Changing a minibinder against acyl-CoA thioesterase

The target is acyl-CoA thioesterase: MQADVIIEIPFHDVDTMNVVWHGHYLKYFEIARCKLLEQFNYNYNQMRASGYAWPVIESHVRYVQGIEFEQKIKVRAILKEWENRLKIEYLILDANTGRRLTKGYTTQVAVNMETREMCFQSPQILLDCLNAWDAFKEHPHG

The starting binder is: MTAFEKRGLEVVAKAVKKLEAEGWVVDSIEVLEFPKQGNKRIFTVTLDKDDSFAFVLAYFDGDKVLKVTVDGIRVQ

The two are predicted to dock like this:
């Protein structure tokens, strides 16, 4: 239950030492997350159309090795939890060598846009989208 | 450490110890509260190993344990 994206590091993402500023890592995670969400047809447009916002309530980044200008990276987003929260794990690899550069995770919680309350259980629409997704149906989750 | 955090650790101890025996290291614990939905809470232990994380969750309705999961898979 995962998606990969290849990113070529743009010049604007690096500091004067030619190293990616740590804030851009969350942007790289989001790119891979969007690709993952598209696989089960519940991206940000569908989330809003369903009446739920999905704010990120927690982000964690473990920097193993810095990322530099001209480096090509592979960002992998992995679905870890869905029933009460959306937990997504991330791995960033050097696309050429396979060397681990970063790992992390994000946690999202559904917020009912009308009531503005956090949902203890994920909305049924998320579960319906996941149950229609072949990768999820084949996963030994229960 | 709060009384609830102690209770949460006791509830997940078997699952966490199994992961520790496989080489996972506890990284953090957290509590998420849902005050407008009764006294529901989610207790989470995050473990770290190599390229991945593992998440052990205990779901509470007041003092009652609803389920325990490891990476979304129910174990209790």
């Amino acid at each position: 239950m995962q998606a990969d994206v290849i990113i070529e590091i743009p010049f604007h993402d690096v500091d004067t030492m030619n190293v990616v500023w740590h804030g851009h890592y969350l942007k790289y995670f989001e790119i891979a997350r969007c690709k993952l969400l598209e696989q089960f047809n519940y991206n940000y447009n569908q989330m809003r159309a369903s009446g739920y916002a999905w704010p990120v309530i927690e982000s964690h980044v473990r920097y193993v090795q810095g990322i530099e200008f001209e480096q090509k990276i592979k960002v992998r987003a992995i679905l870890k939890e869905w029933e009460n929260r959306l937990k997504i794990e991330y791995l960033i690899l050097d696309a050429n060598t396979g060397r681990r550069l970063t790992k992390g995770y994000t946690t999202q919680v559904a917020v009912n846009m009308e009531t503005r309350e956090m949902c203890f259980q994920s909305p049924q629409i998320l579960l319906d989208c996941l149950n229609a997704w072949d990768a999820f149906k084949e996963h030994p989750h229960g | 450490m709060t009384a609830f955090e102690k209770r949460g650790l006791e509830v997940v101890a078997k699952a966490v110890k199994k992961l520790e025996a496989e080489g996972w290291v506890v990284d953090s614990i957290e509590v998420l509260e849902f005050p407008k939905q009764g006294n529901k809470r989610i207790f989470t232990v995050t473990l770290d190993k190599d390229d991945s994380f593992a998440f052990v969750l205990a779901y509470f309705d007041g003092d009652k344990v609803l389920k325990v999961t490891v990476d979304g898979i129910r174990v209790q």

All structures and binding outcomes described here are computed, and none has been measured.

Round 1 changes the binder by L32→Y/R41→K, giving a much poorer predicted binder. In the starting baseline, L32 rests against target I57, while R41 only grazes target F120. The variant cannot be placed reliably on the target. Tyrosine may be too bulky at position 32, but without new contacts to inspect, that is a guess.

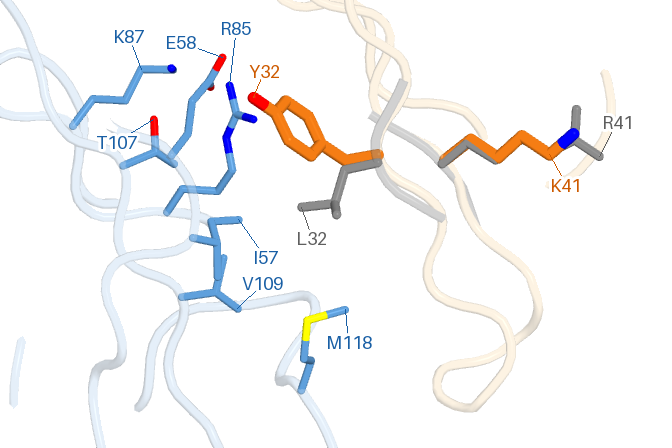
L32→Y/R41→K overlaid on the earlier pose near target I57, R85 and M118, with old side chains gray, new ones orange and target residues blue. The close-ups each come from a single predicted structure, whose polar contacts are dashed; the text goes by what most predictions agree on, which may be fewer bonds.

Round 2 makes E30→S/L32→Q, and the design is more likely to bind, by the model. Serine removes a negative charge that sat near target E58. Glutamine trades leucine's contact with target I57 for a hydrogen bond to target R85. Either could help, even though binder S52 loses its hydrogen bond to target E89. Both changes enter the baseline.

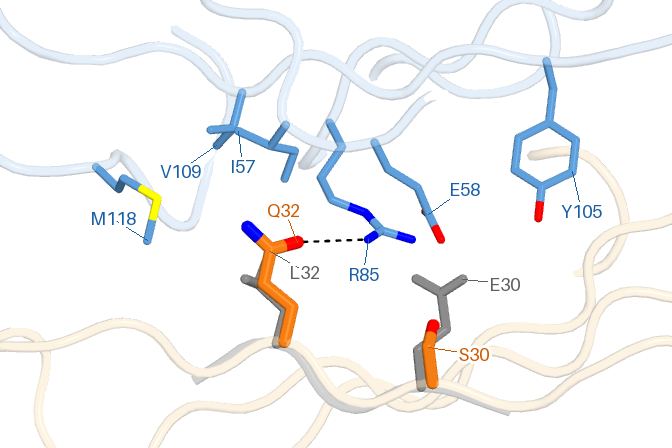
E30→S/L32→Q near target I57, E58 and R85.

With E10→S/E33→D/L57→V, round 3 yields a much better predicted binder. Binder position 10, in the helix, has no lasting target contact, and position 33 only brushes target M118, before and after. On the third strand, L57 lay against target E81, whereas the smaller valine just reaches target E81 and R85. Valine suits strands, but the contacts do not explain the gain. All three changes are carried forward.

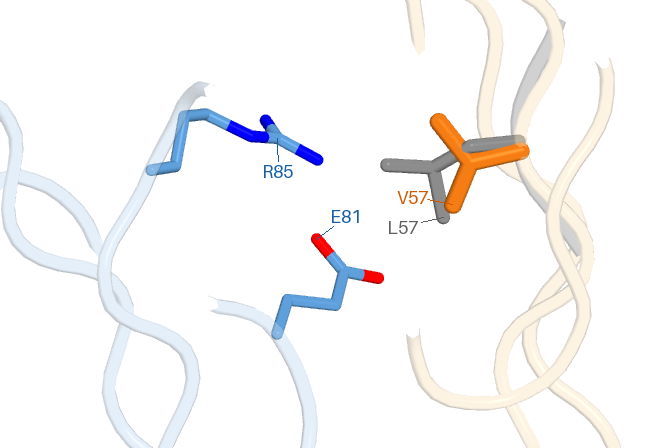
L57→V beside target E81 and R85.

Round 4, T44→E/K67→I, leaves the design far less likely to bind, by the model. Binder T44 hydrogen-bonded to target R85. Glutamate forms salt bridges with target R85 and K87, but also approaches the acidic E58 and E81 there, which may cancel the benefit. Isoleucine gives up binder K67's salt bridge to target E83 and hydrogen bond to target N84.

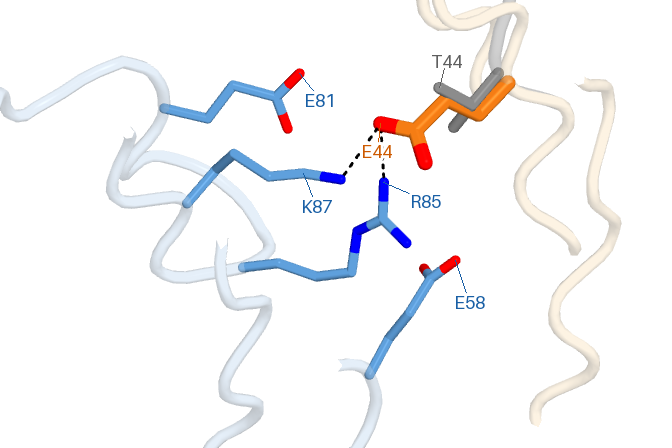
T44→E among target E58, E81, R85 and K87.

In round 5, D48→P/K67→E produces a much poorer predicted binder. Binder D48 formed salt bridges with target R62 and K103. Proline merely leans on R62, and lacks the backbone NH that strands use for pairing. E67 makes no lasting contact, plausibly because it offers an acid where target E83 had a positive partner.

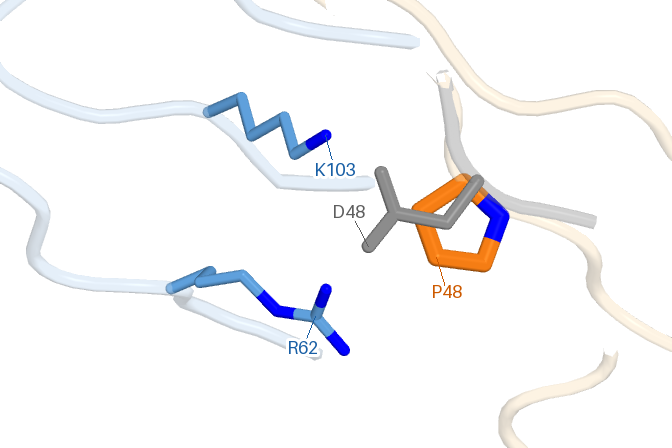
D48→P beside target R62 and K103.

Round 6 brings F53→W/D71→E/I73→M, and the model rates binding far less likely. The larger ring at binder position 53 keeps target K103, G104 and Y105 as neighbours, but shifts from H60 toward R62, and the backbone bond to target K80 disappears. Lengthening binder D71 exchanges its salt bridge with K80 for a place beside the like-charged target E81. M73 loses isoleucine's contacts with target H139 and H141.

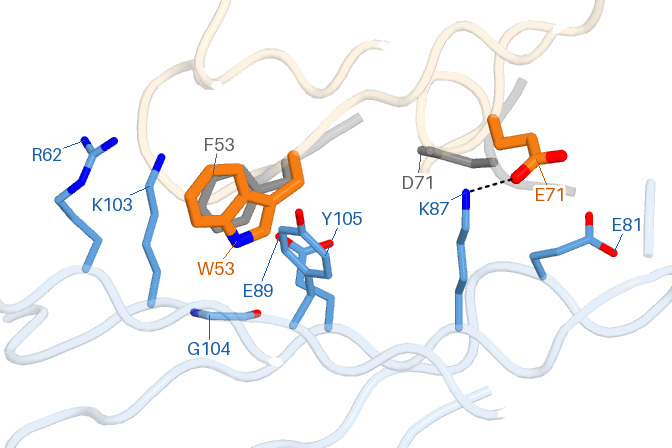
F53→W/D71→E near target R62, E81, E89 and Y105.

F34→H/L66→F/K67→S, in round 7, is a much poorer predicted binder. In the baseline, binder F34 nestles against target V109, M118, C119 and F120, and binder L66 also touches F120. A more polar ring and a bulkier neighbour may both disturb this greasy patch, while serine cannot replace K67's salt bridge. No dependable pose emerges to confirm this.

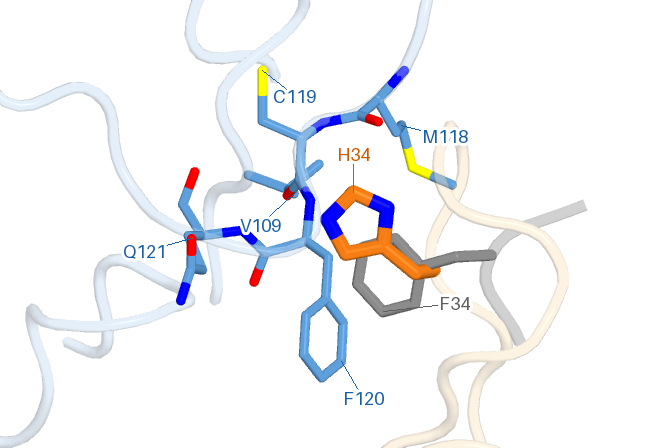
F34→H overlaid on the earlier pose near target V109, M118, C119 and F120.

Round 8 introduces T44→Y/S52→R and is far less likely to bind, by the model. Binder T44 bonded to target R85, and binder S52 used its backbone to bond to target K103. Both replacements are much larger, and arginine brings positive charge near K103. Crowding or repulsion is plausible, though the variant's placement is too uncertain to tell.

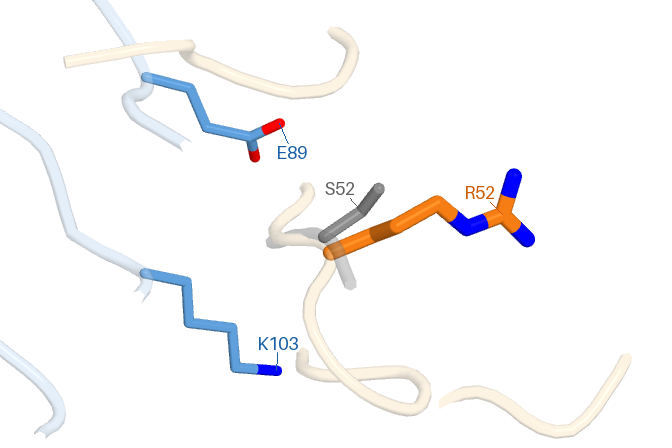
S52→R overlaid on the earlier pose near target E89 and K103.

Round 9 pairs F34→P/F55→M, and the result is a much poorer predicted binder. Binder F34 covered the patch around target M118, while F55 lay against target K80, K87 and Y105. Flat rings can sit well along lysine's hydrocarbon stem. Losing both rings and putting proline in a strand may explain why no reliable complex is found.

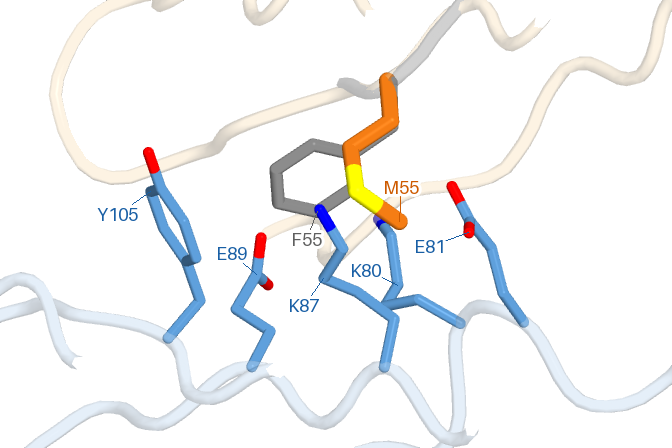
F55→M overlaid on the earlier pose near target K80, K87 and Y105.

For round 10, K36→Y/F53→D makes binding far less likely, by the model. Binder position 36 touches target E117 either way. D53 keeps the backbone bonds and gains a salt bridge to target K103, but loses contact with target H60 and G104 and sits near the acidic target E89. A new salt bridge seems a poor exchange for a well-fitted ring.

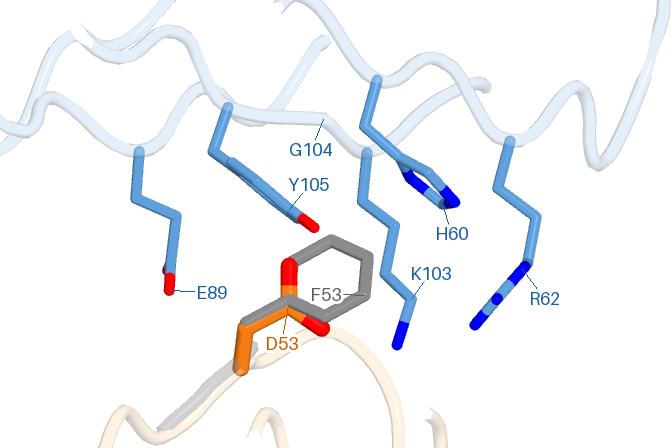
F53→D among target H60, E89, K103 and Y105.

Round 11, D50→L/K67→R/I73→K, gives a poorer predicted binder. Arginine preserves binder K67's links to target E83 and N84, so the cost may lie elsewhere. Binder L50 touches target R100 but loses the backbone bond to it. K73 leaves target H139 and H141 and only skims target P140.

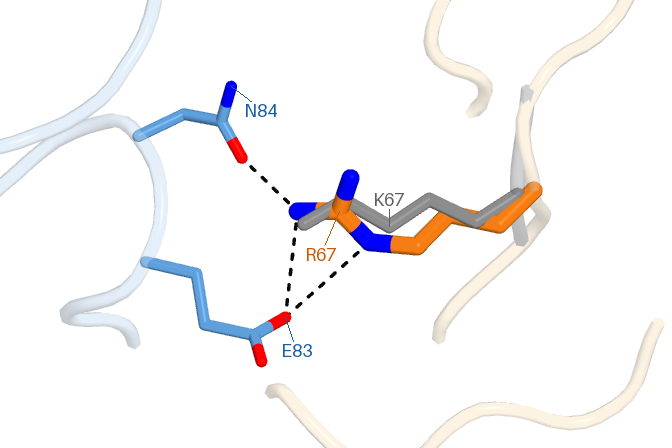
K67→R beside target E83 and N84.

After I42→P/F55→Y in round 12, the design is far less likely to bind, by the model. Binder I42 sat against target R85 and F120, and proline could distort its strand. Tyrosine adds a hydroxyl to the ring that lay among target K80, K87 and Y105. With no trustworthy pose, the two effects cannot be separated.

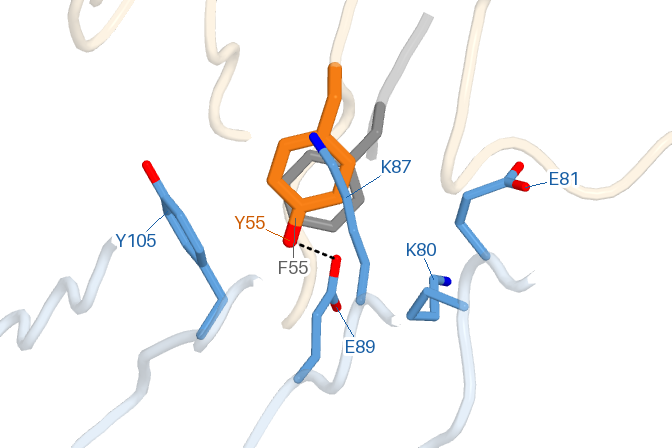
F55→Y overlaid on the earlier pose near target K80, K87 and Y105.

Round 13 makes V57→H/I73→Y, a much poorer predicted binder. Unlike valine, binder H57 presses on target E81 and K87 and hydrogen-bonds to E81. Y73 leaves target H139, keeps H141 and bonds to the backbone of P140. Meanwhile, binder F53 and G72 lose their backbone bonds to target K80, suggesting that the larger side chains displace a useful arrangement.

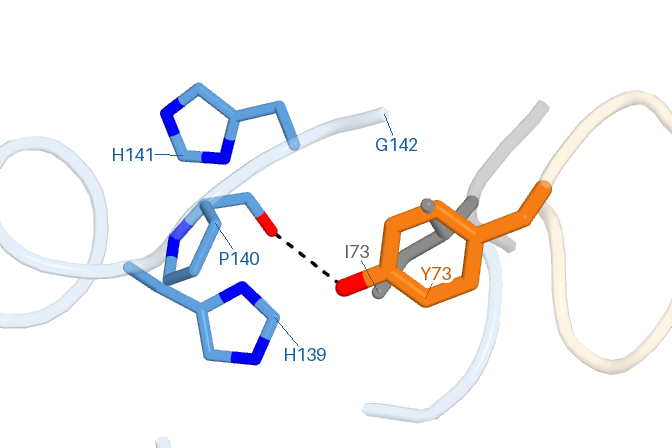
I73→Y near target H139, P140, H141 and G142.

With K36→R/S52→G, round 14 is about as likely to bind as the baseline, by the model. Binder R36 touches target E117 as lysine did. G52 keeps the bond to target K103, which uses the backbone and needs no side chain. Neither change is carried forward.

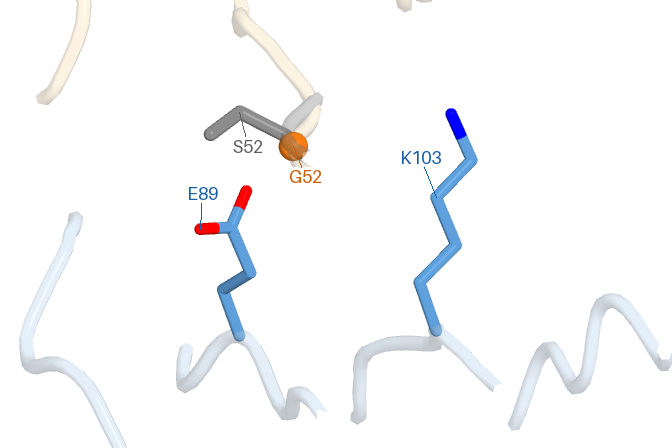
S52→G near target E89 and K103.

In round 15, S28→Q/F34→T/I73→L gives a much poorer predicted binder. Binder position 28 goes from grazing target Y105 to hydrogen-bonding with it. However, the small T34 keeps only target M118 and F120, losing V109 and C119. L73 loses both target histidines despite matching isoleucine in size, which hints that shape matters there.

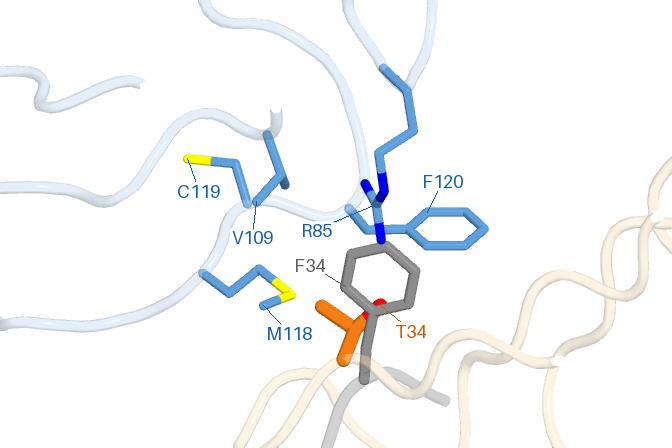
F34→T near target V109, M118, C119 and F120.

Round 16 combines Q32→E/K49→F/S52→E, and the design is less likely to bind, by the model. Binder E32 turns the hydrogen bond with target R85 into a salt bridge and touches target I57, but lies near target E58. Repulsion may offset the gain. Binder position 49 still only brushes target K103, and position 52 keeps its backbone bond to it.

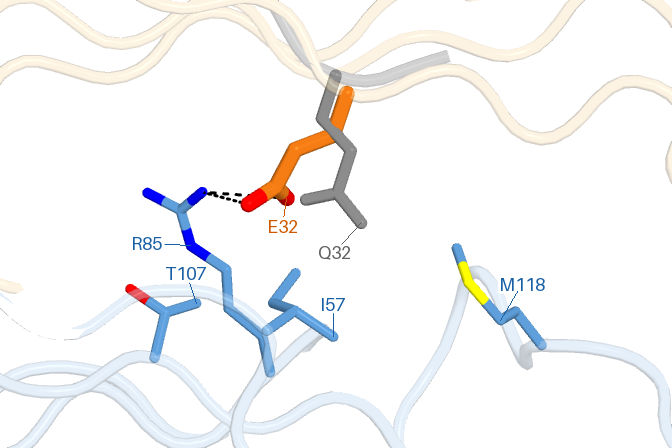
Q32→E near target I57, R85 and M118.

Round 17 changes F53→M/Y59→H/K67→T and yields a much poorer predicted binder. Binder M53 keeps its backbone bonds but loses target H60 and K103. H59 gains a hydrogen bond to target N84 while giving up tyrosine's contact with target F120. T67 holds neither target E83 nor N84. Any of these losses could contribute.

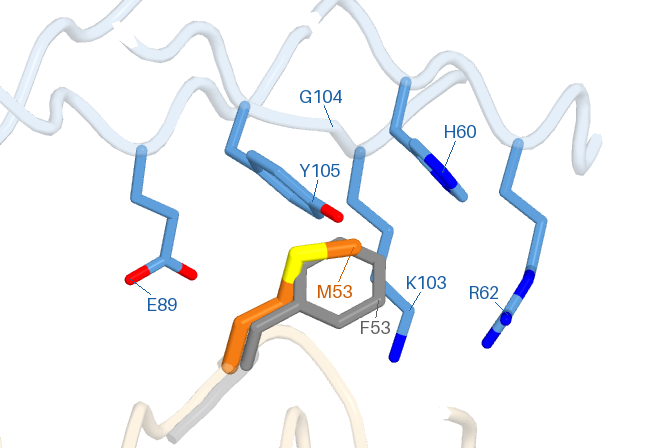
F53→M among target H60, E89, K103 and Y105.

The best design is the baseline from round 3, carrying E10→S/E30→S/L32→Q/E33→D/L57→V, and it is a much better predicted binder than the start, with a confidently modelled interface: MTAFEKRGLSVVAKAVKKLEAEGWVVDSISVQDFPKQGNKRIFTVTLDKDDSFAFVVAYFDGDKVLKVTVDGIRVQ

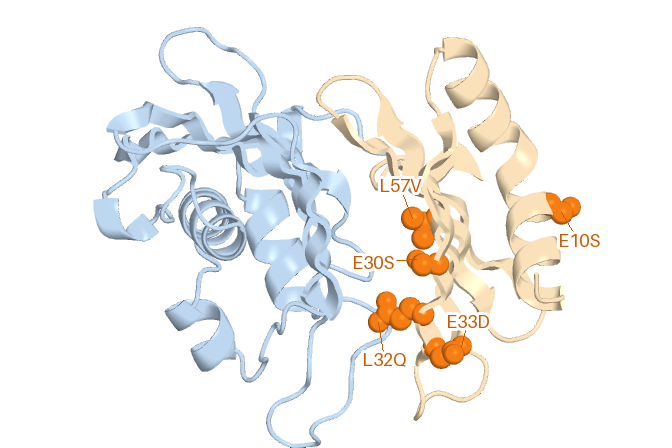
The final complex, with the target pale blue, the binder pale orange and side chains that differ from the start as orange spheres.

Because changes always came in groups, the preferences at individual positions are inferences. The predictions favor a binder sheet with well-fitted nonpolar side chains. Binder F34 covers target V109, M118, C119 and F120, with I42, Y59 and L66 also gathered around F120. Binder F53 lies against target H60, K103, G104 and Y105, and F55 against K80, K87 and Y105. Every design replacing one of these phenylalanines is a poorer predicted binder, as is every design replacing I73, which meets target H139 and H141.

Around these contacts, the predictions favor matched charges: binder D48 with target R62 and K103, D51 with R100, D71 with K80, and a positive side chain at binder position 67 with E83. Near target R85, they favor neutral hydrogen-bonding partners, binder Q32 and T44, along with a small V57. Binder positions 36 and 52 tolerate at least modest changes. The things to avoid are acids near target E58, E81 or E89, prolines in the contacting strands, and larger side chains that add a contact while disrupting the backbone bonds to target K80.